Researcher: A lone arginine stands on one helix of the target site, with a glutamate and an aspartate close by. The protein is a bacterial HEPN domain-containing protein, and the minibinder has 63 residues.

The target: MTSEQEALIAKAERSLAAAKTLHAEKHPDFAISRLYYAMFYLAEALLLGDGLTFSRHSAVIAAFGKHFAKTARLPAEYHLFLREAQDMRNLGDYDTGATLTEADSAEQLRRADDFLQVAQRFLDDMSKR

The starting binder: DEIEDVEFELAVRKISQRRKKERFAEMESKGLLNDENRAILKAMIADGQKEIDELELELEELQ

Computed backbone of the complex, before any changes:
């Protein structure tokens, strides 16, 4: 991995760690926001391995789908998970009530943790080549 | 292949759209919708439908 990819993975790990704390303290909307960013940084790190960077969130998410999910380089579900995480973060941005639940943040936590492990394995395998 | 790219994205968008609609219906049945989150969810579903409609048109033009 390049130092830039390592920095993105570190951001993902820090976002995931922050989300675990927020979830444990019963702040599911804040946790879900951090979990979206954790997954987003993982997608950026993976795309950077192909020499791709983008300035817009929508471009990153679409490119991740095209280059990693469509091609089955990673299980296609991670593209869907990233899109759903974006949708849930958008819902939570306007949250003046308890629309997002602890069950929601628990599921997103599981998804983000799994995606981190898979992305890290993929990037480690590419580094050995 | 342009056709395969559009077909893949369309399939993913349809899954996401179906899940958004299912979440909306579940929240409605549980009395969890207020005026604010109802409007947000409806707007997200409408945007998702626009994206699907645009991809279906693009696919027709490629075929």
């Amino acid at each position: 991995m390049t130092s830039e990819q390592e920095a993105l993975i570190a951001k993902a790990e820090r976002s995931l760690a922050a989300a675990k704390t927020l979830h444990a303290e019963k702040h599911p909307d804040f946790a879900i926001s951090r979990l979206y960013y954790a997954m987003f940084y993982l997608a950026e790190a993976l795309l950077l391995g192909d020499g791709l960077t983008f300035s817009r969130h929508s471009a990153v998410i679409a490119a991740f789908g095209k280059h990693f999910a469509k091609t089955a380089r990673l299980p296609a579900e991670y593209h869907l998970f990233l899109r759903e995480a974006q949708d849930m973060r958008n819902l939570g941005d306007y949250d003046t009530g308890a629309t997002l639940t602890e069950a929601d943040s628990a599921e997103q936590l599981r998804r983000a943790d799994d995606f981190l492990q898979v992305a890290q394995r993929f990037l480690d395998d590419m580094s050995k080549r | 292949d342009e056709i395969e790219d559009v077909e893949f994205e369309l399939a993913v968008r349809k899954i996401s759209q179906r899940r958004k609609k299912e979440r909306f219906a579940e929240m409605e049945s549980k009395g969890l919708l207020n005026d604010e989150n109802r409007a947000i969810l409806k707007a997200m579903i409408a945007d998702g439908q626009k994206e699907i409609d645009e991809l279906e048109l693009e696919l027709e033009e490629l075929q």

What can we learn by editing the binder?

Modeller: We can compare each mutant with the reference, the best design so far. Every structure here is computed, and any change in binding is a prediction, with no measurement behind it. The start has no dependable pose on the target, so its residues have no known partners.

Researcher: Take F8Y in the binder's first helix with N37Y in its second. How does a pair of tyrosines fare?

Modeller: Predicted binding is essentially unchanged. The mutant's placement is also uncertain, so there are no contacts to interpret. The start remains the reference.

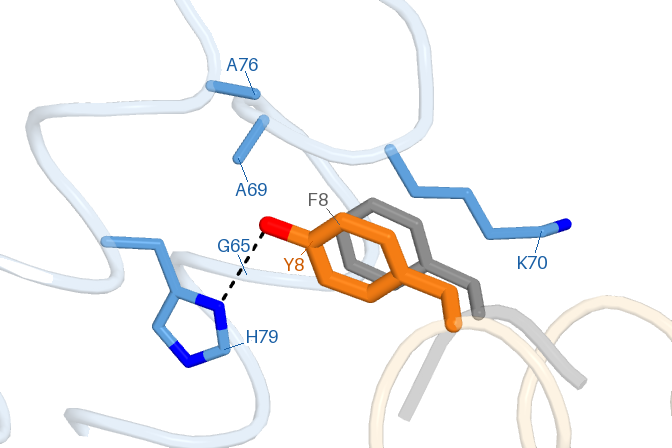
F8Y near the target's Gly65, Ala69, Lys70 and His79, with the old side chain in gray, the new one in orange and target residues in blue. These views use one predicted model apiece and draw its polar contacts as dashes; only those that persist from model to model count as bonds in the text.

Researcher: What about S16Y, which replaces a small serine in the first helix with a large ring?

Modeller: That is a predicted loss, and it is dropped. No reliable pose emerges. The ring may be too bulky for this spot, but that is only a guess.

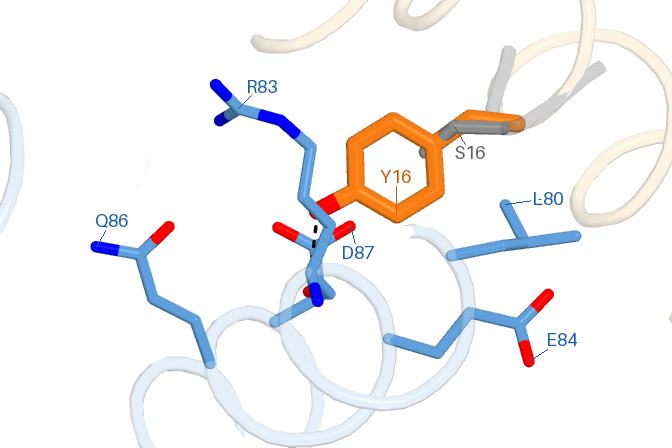
S16Y with the target's Leu80, Arg83, Glu84 and Asp87.

Researcher: D1E lengthens the acid at the binder's unstructured tip.

Modeller: The prediction hardly moves, and the pose stays unresolved. Little would be expected from a swap that preserves charge at a chain end. Asp1 stays.

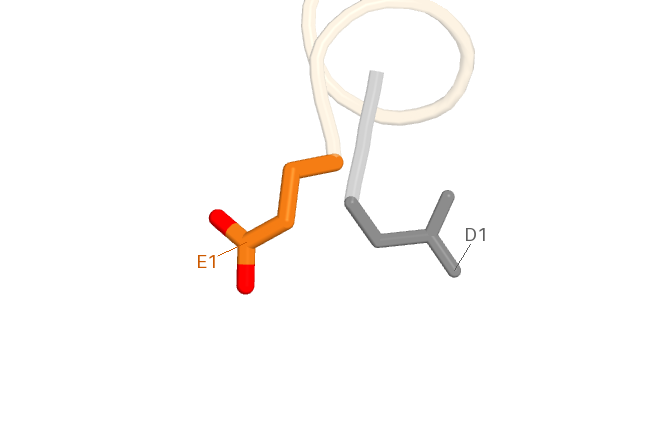
D1E, with no target residue near enough to be drawn.

Researcher: Suppose R19N removes a positive charge from the first helix while E36D shortens an acid in the second.

Modeller: There is no appreciable predicted change, so neither is kept. This mutant does take up a pose, in which its Asn19 hydrogen-bonds to the target's Glu84 and its Asp36 finds no lasting partner. A plausible hydrogen bond need not mean a better design.

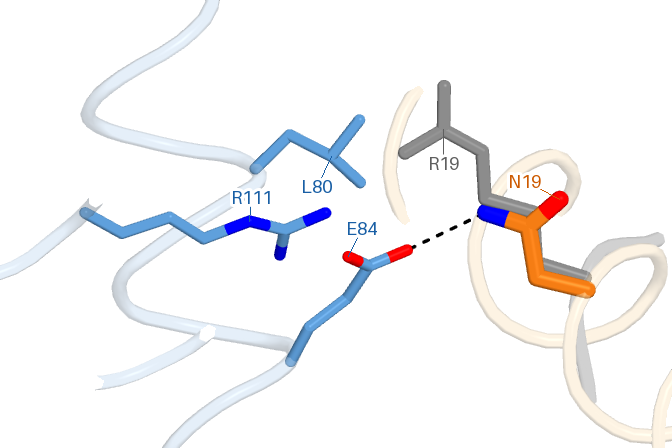
R19N beside the target's Leu80, Glu84 and Arg111.

Researcher: And D5E, a longer acid early in the first helix, together with N37A, which strips an amide from the second?

Modeller: The pair brings a predicted loss and is set aside. With no trustworthy placement before or after, I cannot say which edit is responsible or why.

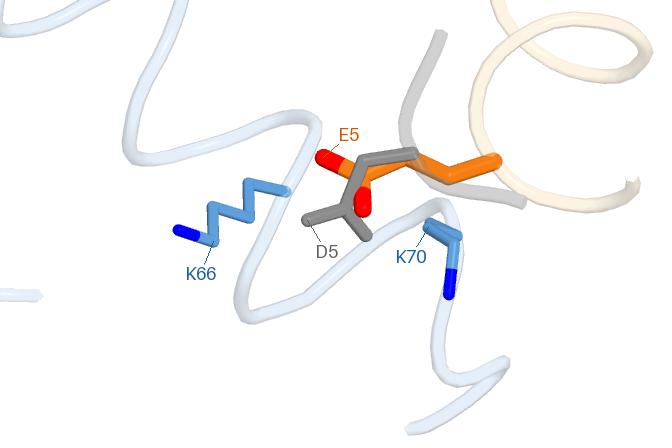
D5E near the target's Lys66 and Lys70.

Researcher: F8M and L41M put a flexible methionine into each helix, in place of a ring and a branched chain.

Modeller: They leave predicted binding about where it was. Both positions remain hydrophobic, the binder still has no settled position, and the reference is unchanged.

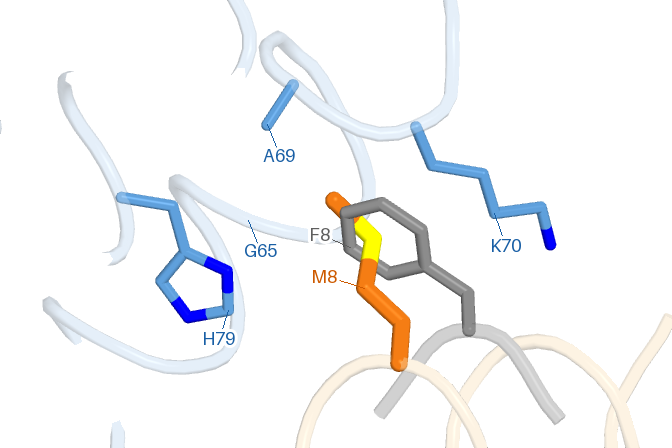
F8M with the target's Gly65, Ala69, Lys70 and His79.

Researcher: What if D5F trades the binder's aspartate for an aromatic ring?

Modeller: It comes out level with the start in the prediction and is not adopted. The mutant has a pose, with its Phe5 lying against the target's Lys66 and Lys70. Lysine's hydrocarbon stem can support a ring, though here that brings no evident advantage.

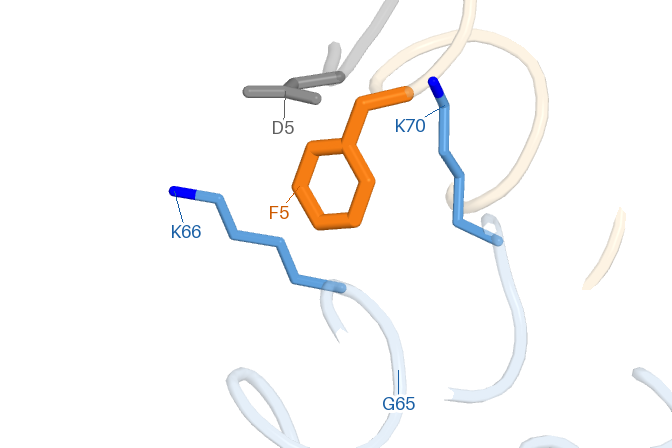
D5F alongside the target's Gly65, Lys66 and Lys70.

Researcher: Now S16D adds a negative charge to the first helix, paired with L41M in the second.

Modeller: No real predicted gain or loss results, and both are left behind. The binder's Asp16 rests against the target's Arg83 and forms a salt bridge with it, but also comes close to the target's Asp87. Attraction and repulsion may cancel. The binder's Met41 meets the target's Leu91, and its share cannot be separated out.

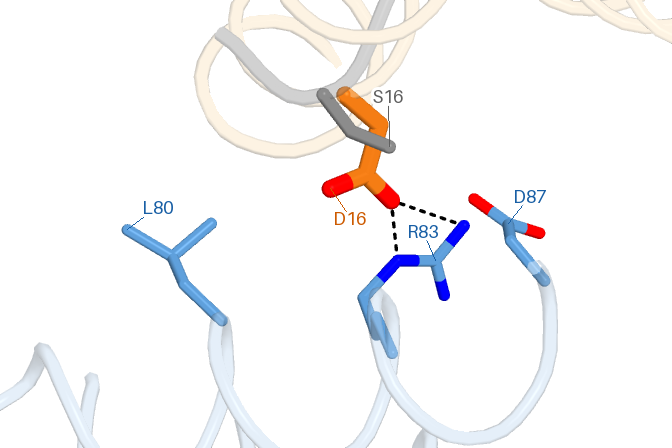
S16D among the target's Leu80, Arg83 and Asp87.

Researcher: R19G removes a side chain from the first helix altogether. What follows?

Modeller: Much the same predicted binding. The binder's Gly19 makes no persistent contact with the target. Arg19 stays, although the starting design does not seem to depend on it.

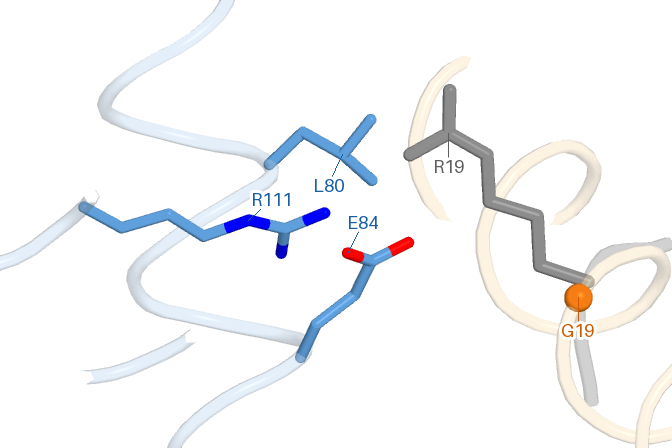
R19G near the target's Leu80, Glu84 and Arg111.

Researcher: R13E reverses a charge in the first helix.

Modeller: This gives a predicted gain, and the mutant becomes the reference. It has a defined pose, with the binder's Glu13 in a salt bridge to the target's Arg83. The likely explanation is that an arginine facing another arginine is unfavorable, whereas glutamate supplies the complementary charge. Unlike the aspartate tried at binder position 16, it has no close target acid to contend with.

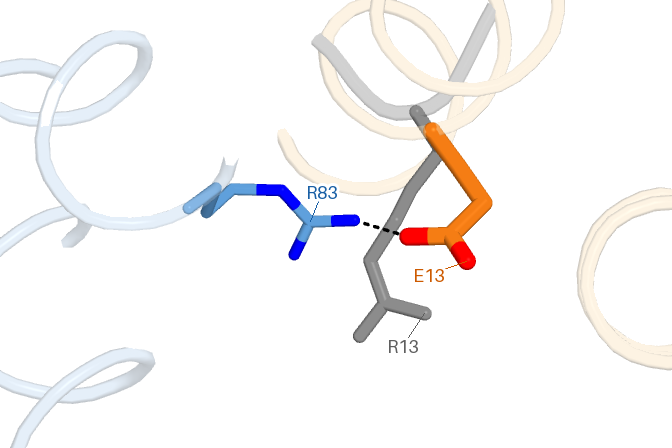
R13E and the target's Arg83.

Researcher: On that reference, what does D5V do?

Modeller: The binder's Asp5 now forms salt bridges with the target's Lys66 and Lys70. Changing it to valine produces a predicted loss, and the pose becomes uncertain, so Asp5 is retained. Valine cannot pair with the lysines and is a poor helix former, either of which could matter. Removing the acid with phenylalanine had no predicted cost, but that was in a design with no established pose to lose.

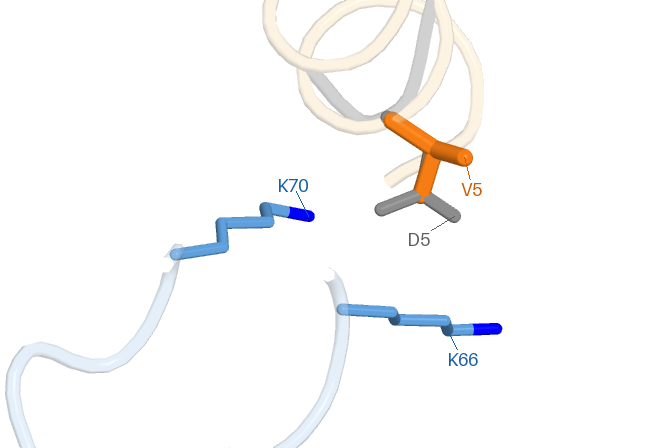
D5V laid onto the earlier design's pose, by the target's Lys66 and Lys70.

Researcher: How about K20Y in the first helix?

Modeller: The binder's Lys20 only grazes the target's Asp87. With tyrosine there, the prediction is a loss, and the mutant cannot be placed reliably. Even a marginal lysine may offer useful positive charge near that acid, or the ring may fit badly. The edit is discarded.

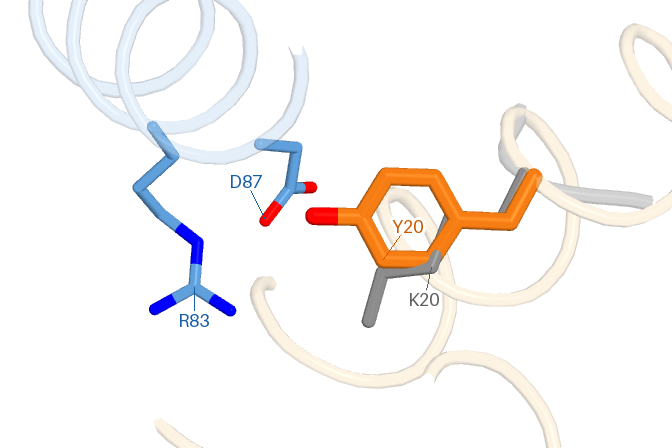
K20Y superimposed on the earlier design's pose, with the target's Arg83 and Asp87.

Researcher: Consider D5K combined with I40F.

Modeller: The binder's Asp5 pairs with the target's Lys66 and Lys70, while its Ile40, in the second helix, sits against the target's Leu91 and Tyr94. The predicted loss is large, and no clear pose survives. A new lysine would face positive charges, and phenylalanine might crowd a surface that accommodates isoleucine. Either could contribute, and neither edit goes forward.

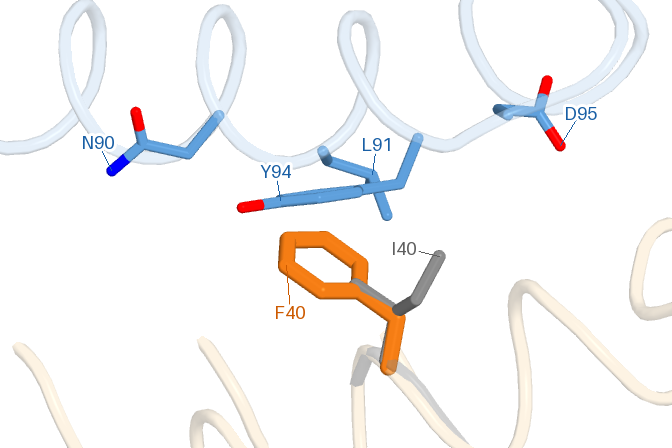
I40F placed on the earlier design's pose, near the target's Asn90, Leu91, Tyr94 and Asp95.

Researcher: What happens with M27Y in the first helix and L41I in the second?

Modeller: The binder's Met27 leans on Thr99 in a target loop, and its Leu41 on the target's Leu91. Together the edits yield a large predicted gain and make the new reference. The binder's Tyr27 keeps the Thr99 contact and reaches the target's Asp104, both touching it and hydrogen-bonding to it. Ile41 still meets Leu91, while the binder's Arg23 loses its salt bridge to Asp104. Tyrosine plausibly suits this spot by offering a broad ring with a polar tip, but neither edit appears alone, so the credit belongs to the pair.

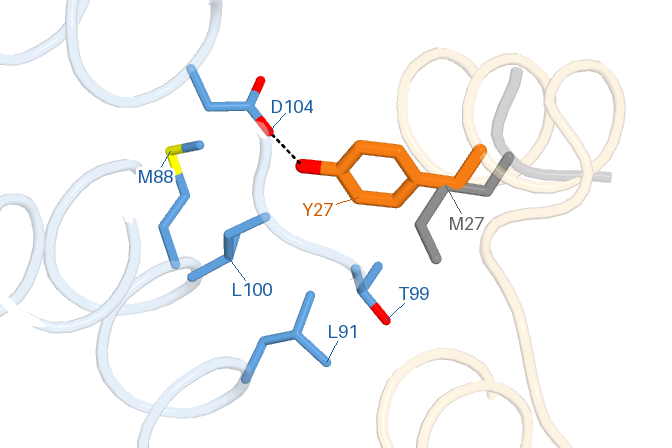
M27Y with the target's Met88, Leu91, Thr99, Leu100 and Asp104.

Researcher: L32Q puts a polar side chain in the loop between the binder's helices.

Modeller: The binder's Leu32 makes a backbone hydrogen bond with the target's Thr99. A predicted loss follows the edit, so leucine stays. Gln32 hydrogen-bonds to the backbone of Thr99, and the contacts therefore do not explain the decline. Perhaps leucine helps hold the binder's own turn in shape.

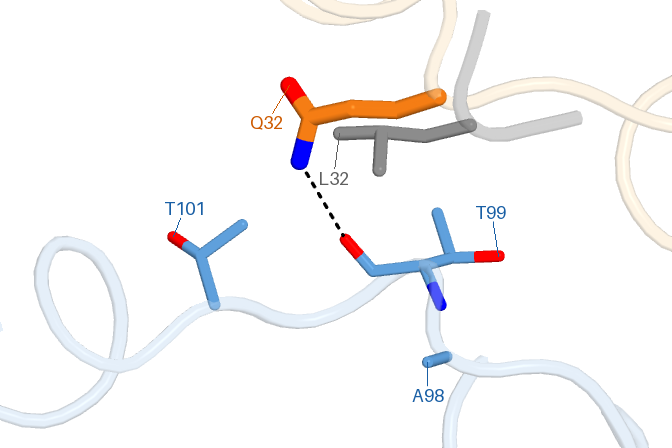
L32Q next to the target's Ala98, Thr99 and Thr101.

Researcher: E4D and S16T are conservative swaps in the first helix. How do they compare?

Modeller: The binder's Glu4 just brushes the target's Lys70, and its Ser16 hydrogen-bonds to the target's Arg83. Predicted binding holds steady, and the reference stands. Asp4 remains at the fringe of Lys70. Thr16 loses the hydrogen bond and only skims the target's Leu80 and Arg83, which suggests that this bond is dispensable.

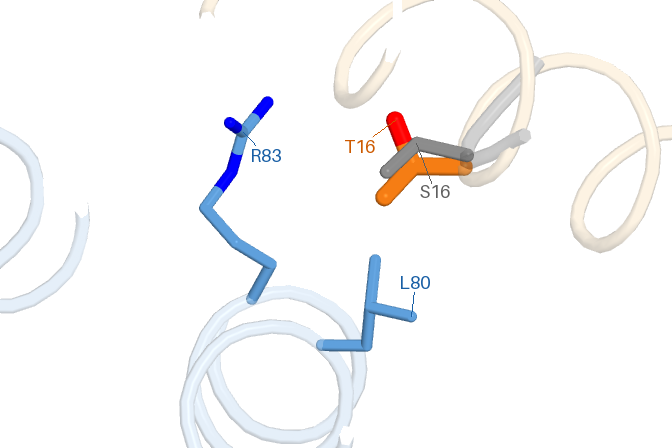
S16T beside the target's Leu80 and Arg83.

Researcher: And K20R, exchanging one basic side chain for another?

Modeller: The binder's Lys20 has only its faint contact with the target's Asp87 to give up. Arginine delivers a large predicted gain and is carried forward. Arg20 lies against Asp87 and forms a salt bridge with it, despite coming near the target's positive Arg83. The binder's Arg23 also gains contact with the target's Glu84, and salt bridges to Glu84 and Asp87. Arginine's longer reach and flat, charged end probably engage this acidic patch in a way that lysine and tyrosine do not, and may help seat the neighboring turn of helix.

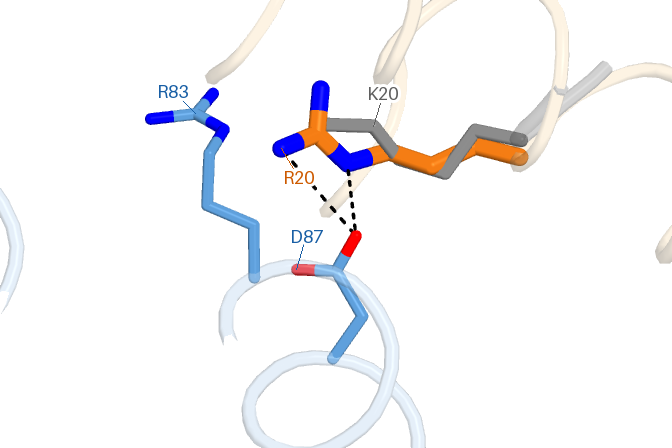
K20R with the target's Arg83 and Asp87.

Researcher: What does R23Y do, one turn along the same helix?

Modeller: The binder's Arg23 rests on the target's Glu84 and Met88, with salt bridges to Glu84 and Asp87. The mutant is predicted to bind about equally well, so arginine remains. Tyr23 covers the same Glu84 and Met88 surface and hydrogen-bonds to Glu84. Elsewhere, the binder's Asn37 gains contact and a hydrogen bond with the target's Asp95. These interactions may compensate for the missing salt bridges.

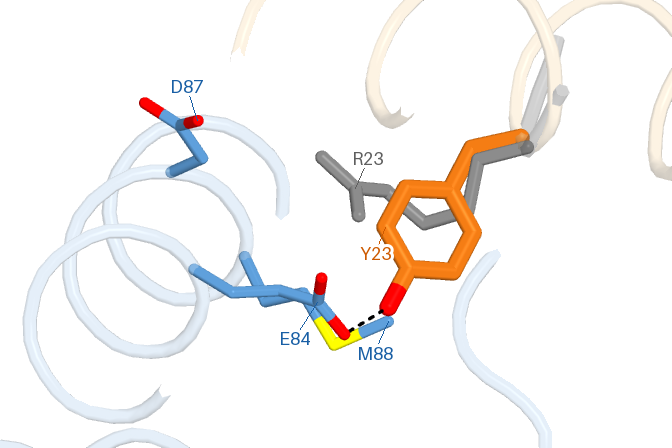
R23Y among the target's Glu84, Asp87 and Met88.

Researcher: Which design comes out best overall?

Modeller: The one carrying R13E, K20R, M27Y and L41I, which has a large predicted gain over the start and a confidently modelled interface.

Its sequence: DEIEDVEFELAVEKISQRRRKERFAEYESKGLLNDENRAIIKAMIADGQKEIDELELELEELQ

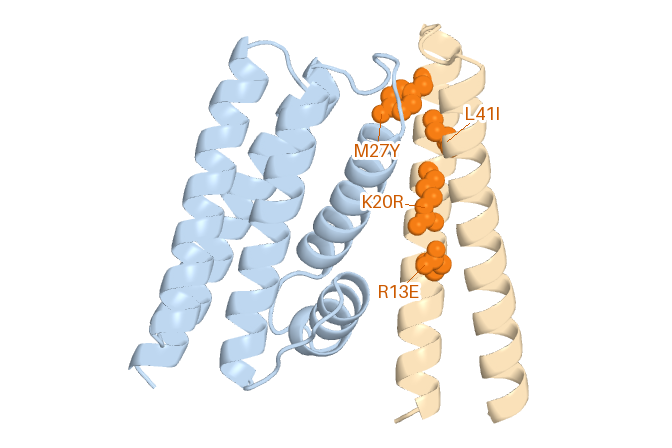
The whole final complex, with the target in pale blue, the binder in pale orange and the side chains that differ from the start as orange spheres.

Researcher: So what does this target want from a binder?

Modeller: The predictions favor a first helix whose charges complement the target's. That means binder Asp5 for the target's Lys66 and Lys70, Glu13 for its Arg83, and Arg20 for its Asp87. Binder position 23 accepts arginine or tyrosine over the target's Glu84 and Met88. Binder Arg19 also pairs with Glu84, though it seemed dispensable in the starting design.

Between the charges, the modelled binder lays Phe8, Val12 and Ile15 along the target surface running from Gly65 and Ala69 to His79 and Leu80. Farther on, the predictions favor Tyr27 at the target's Thr99 and Asp104 together with Ile41 at its Leu91, beside the binder's Ile40 on Leu91 and Tyr94.

They argue against tyrosine at binder positions 16 and 20, valine at 5, glutamine in place of the loop's Leu32, and the combinations D5K with I40F and D5E with N37A. An acid appears most useful where it can reach the target's Arg83 without also approaching its Asp87.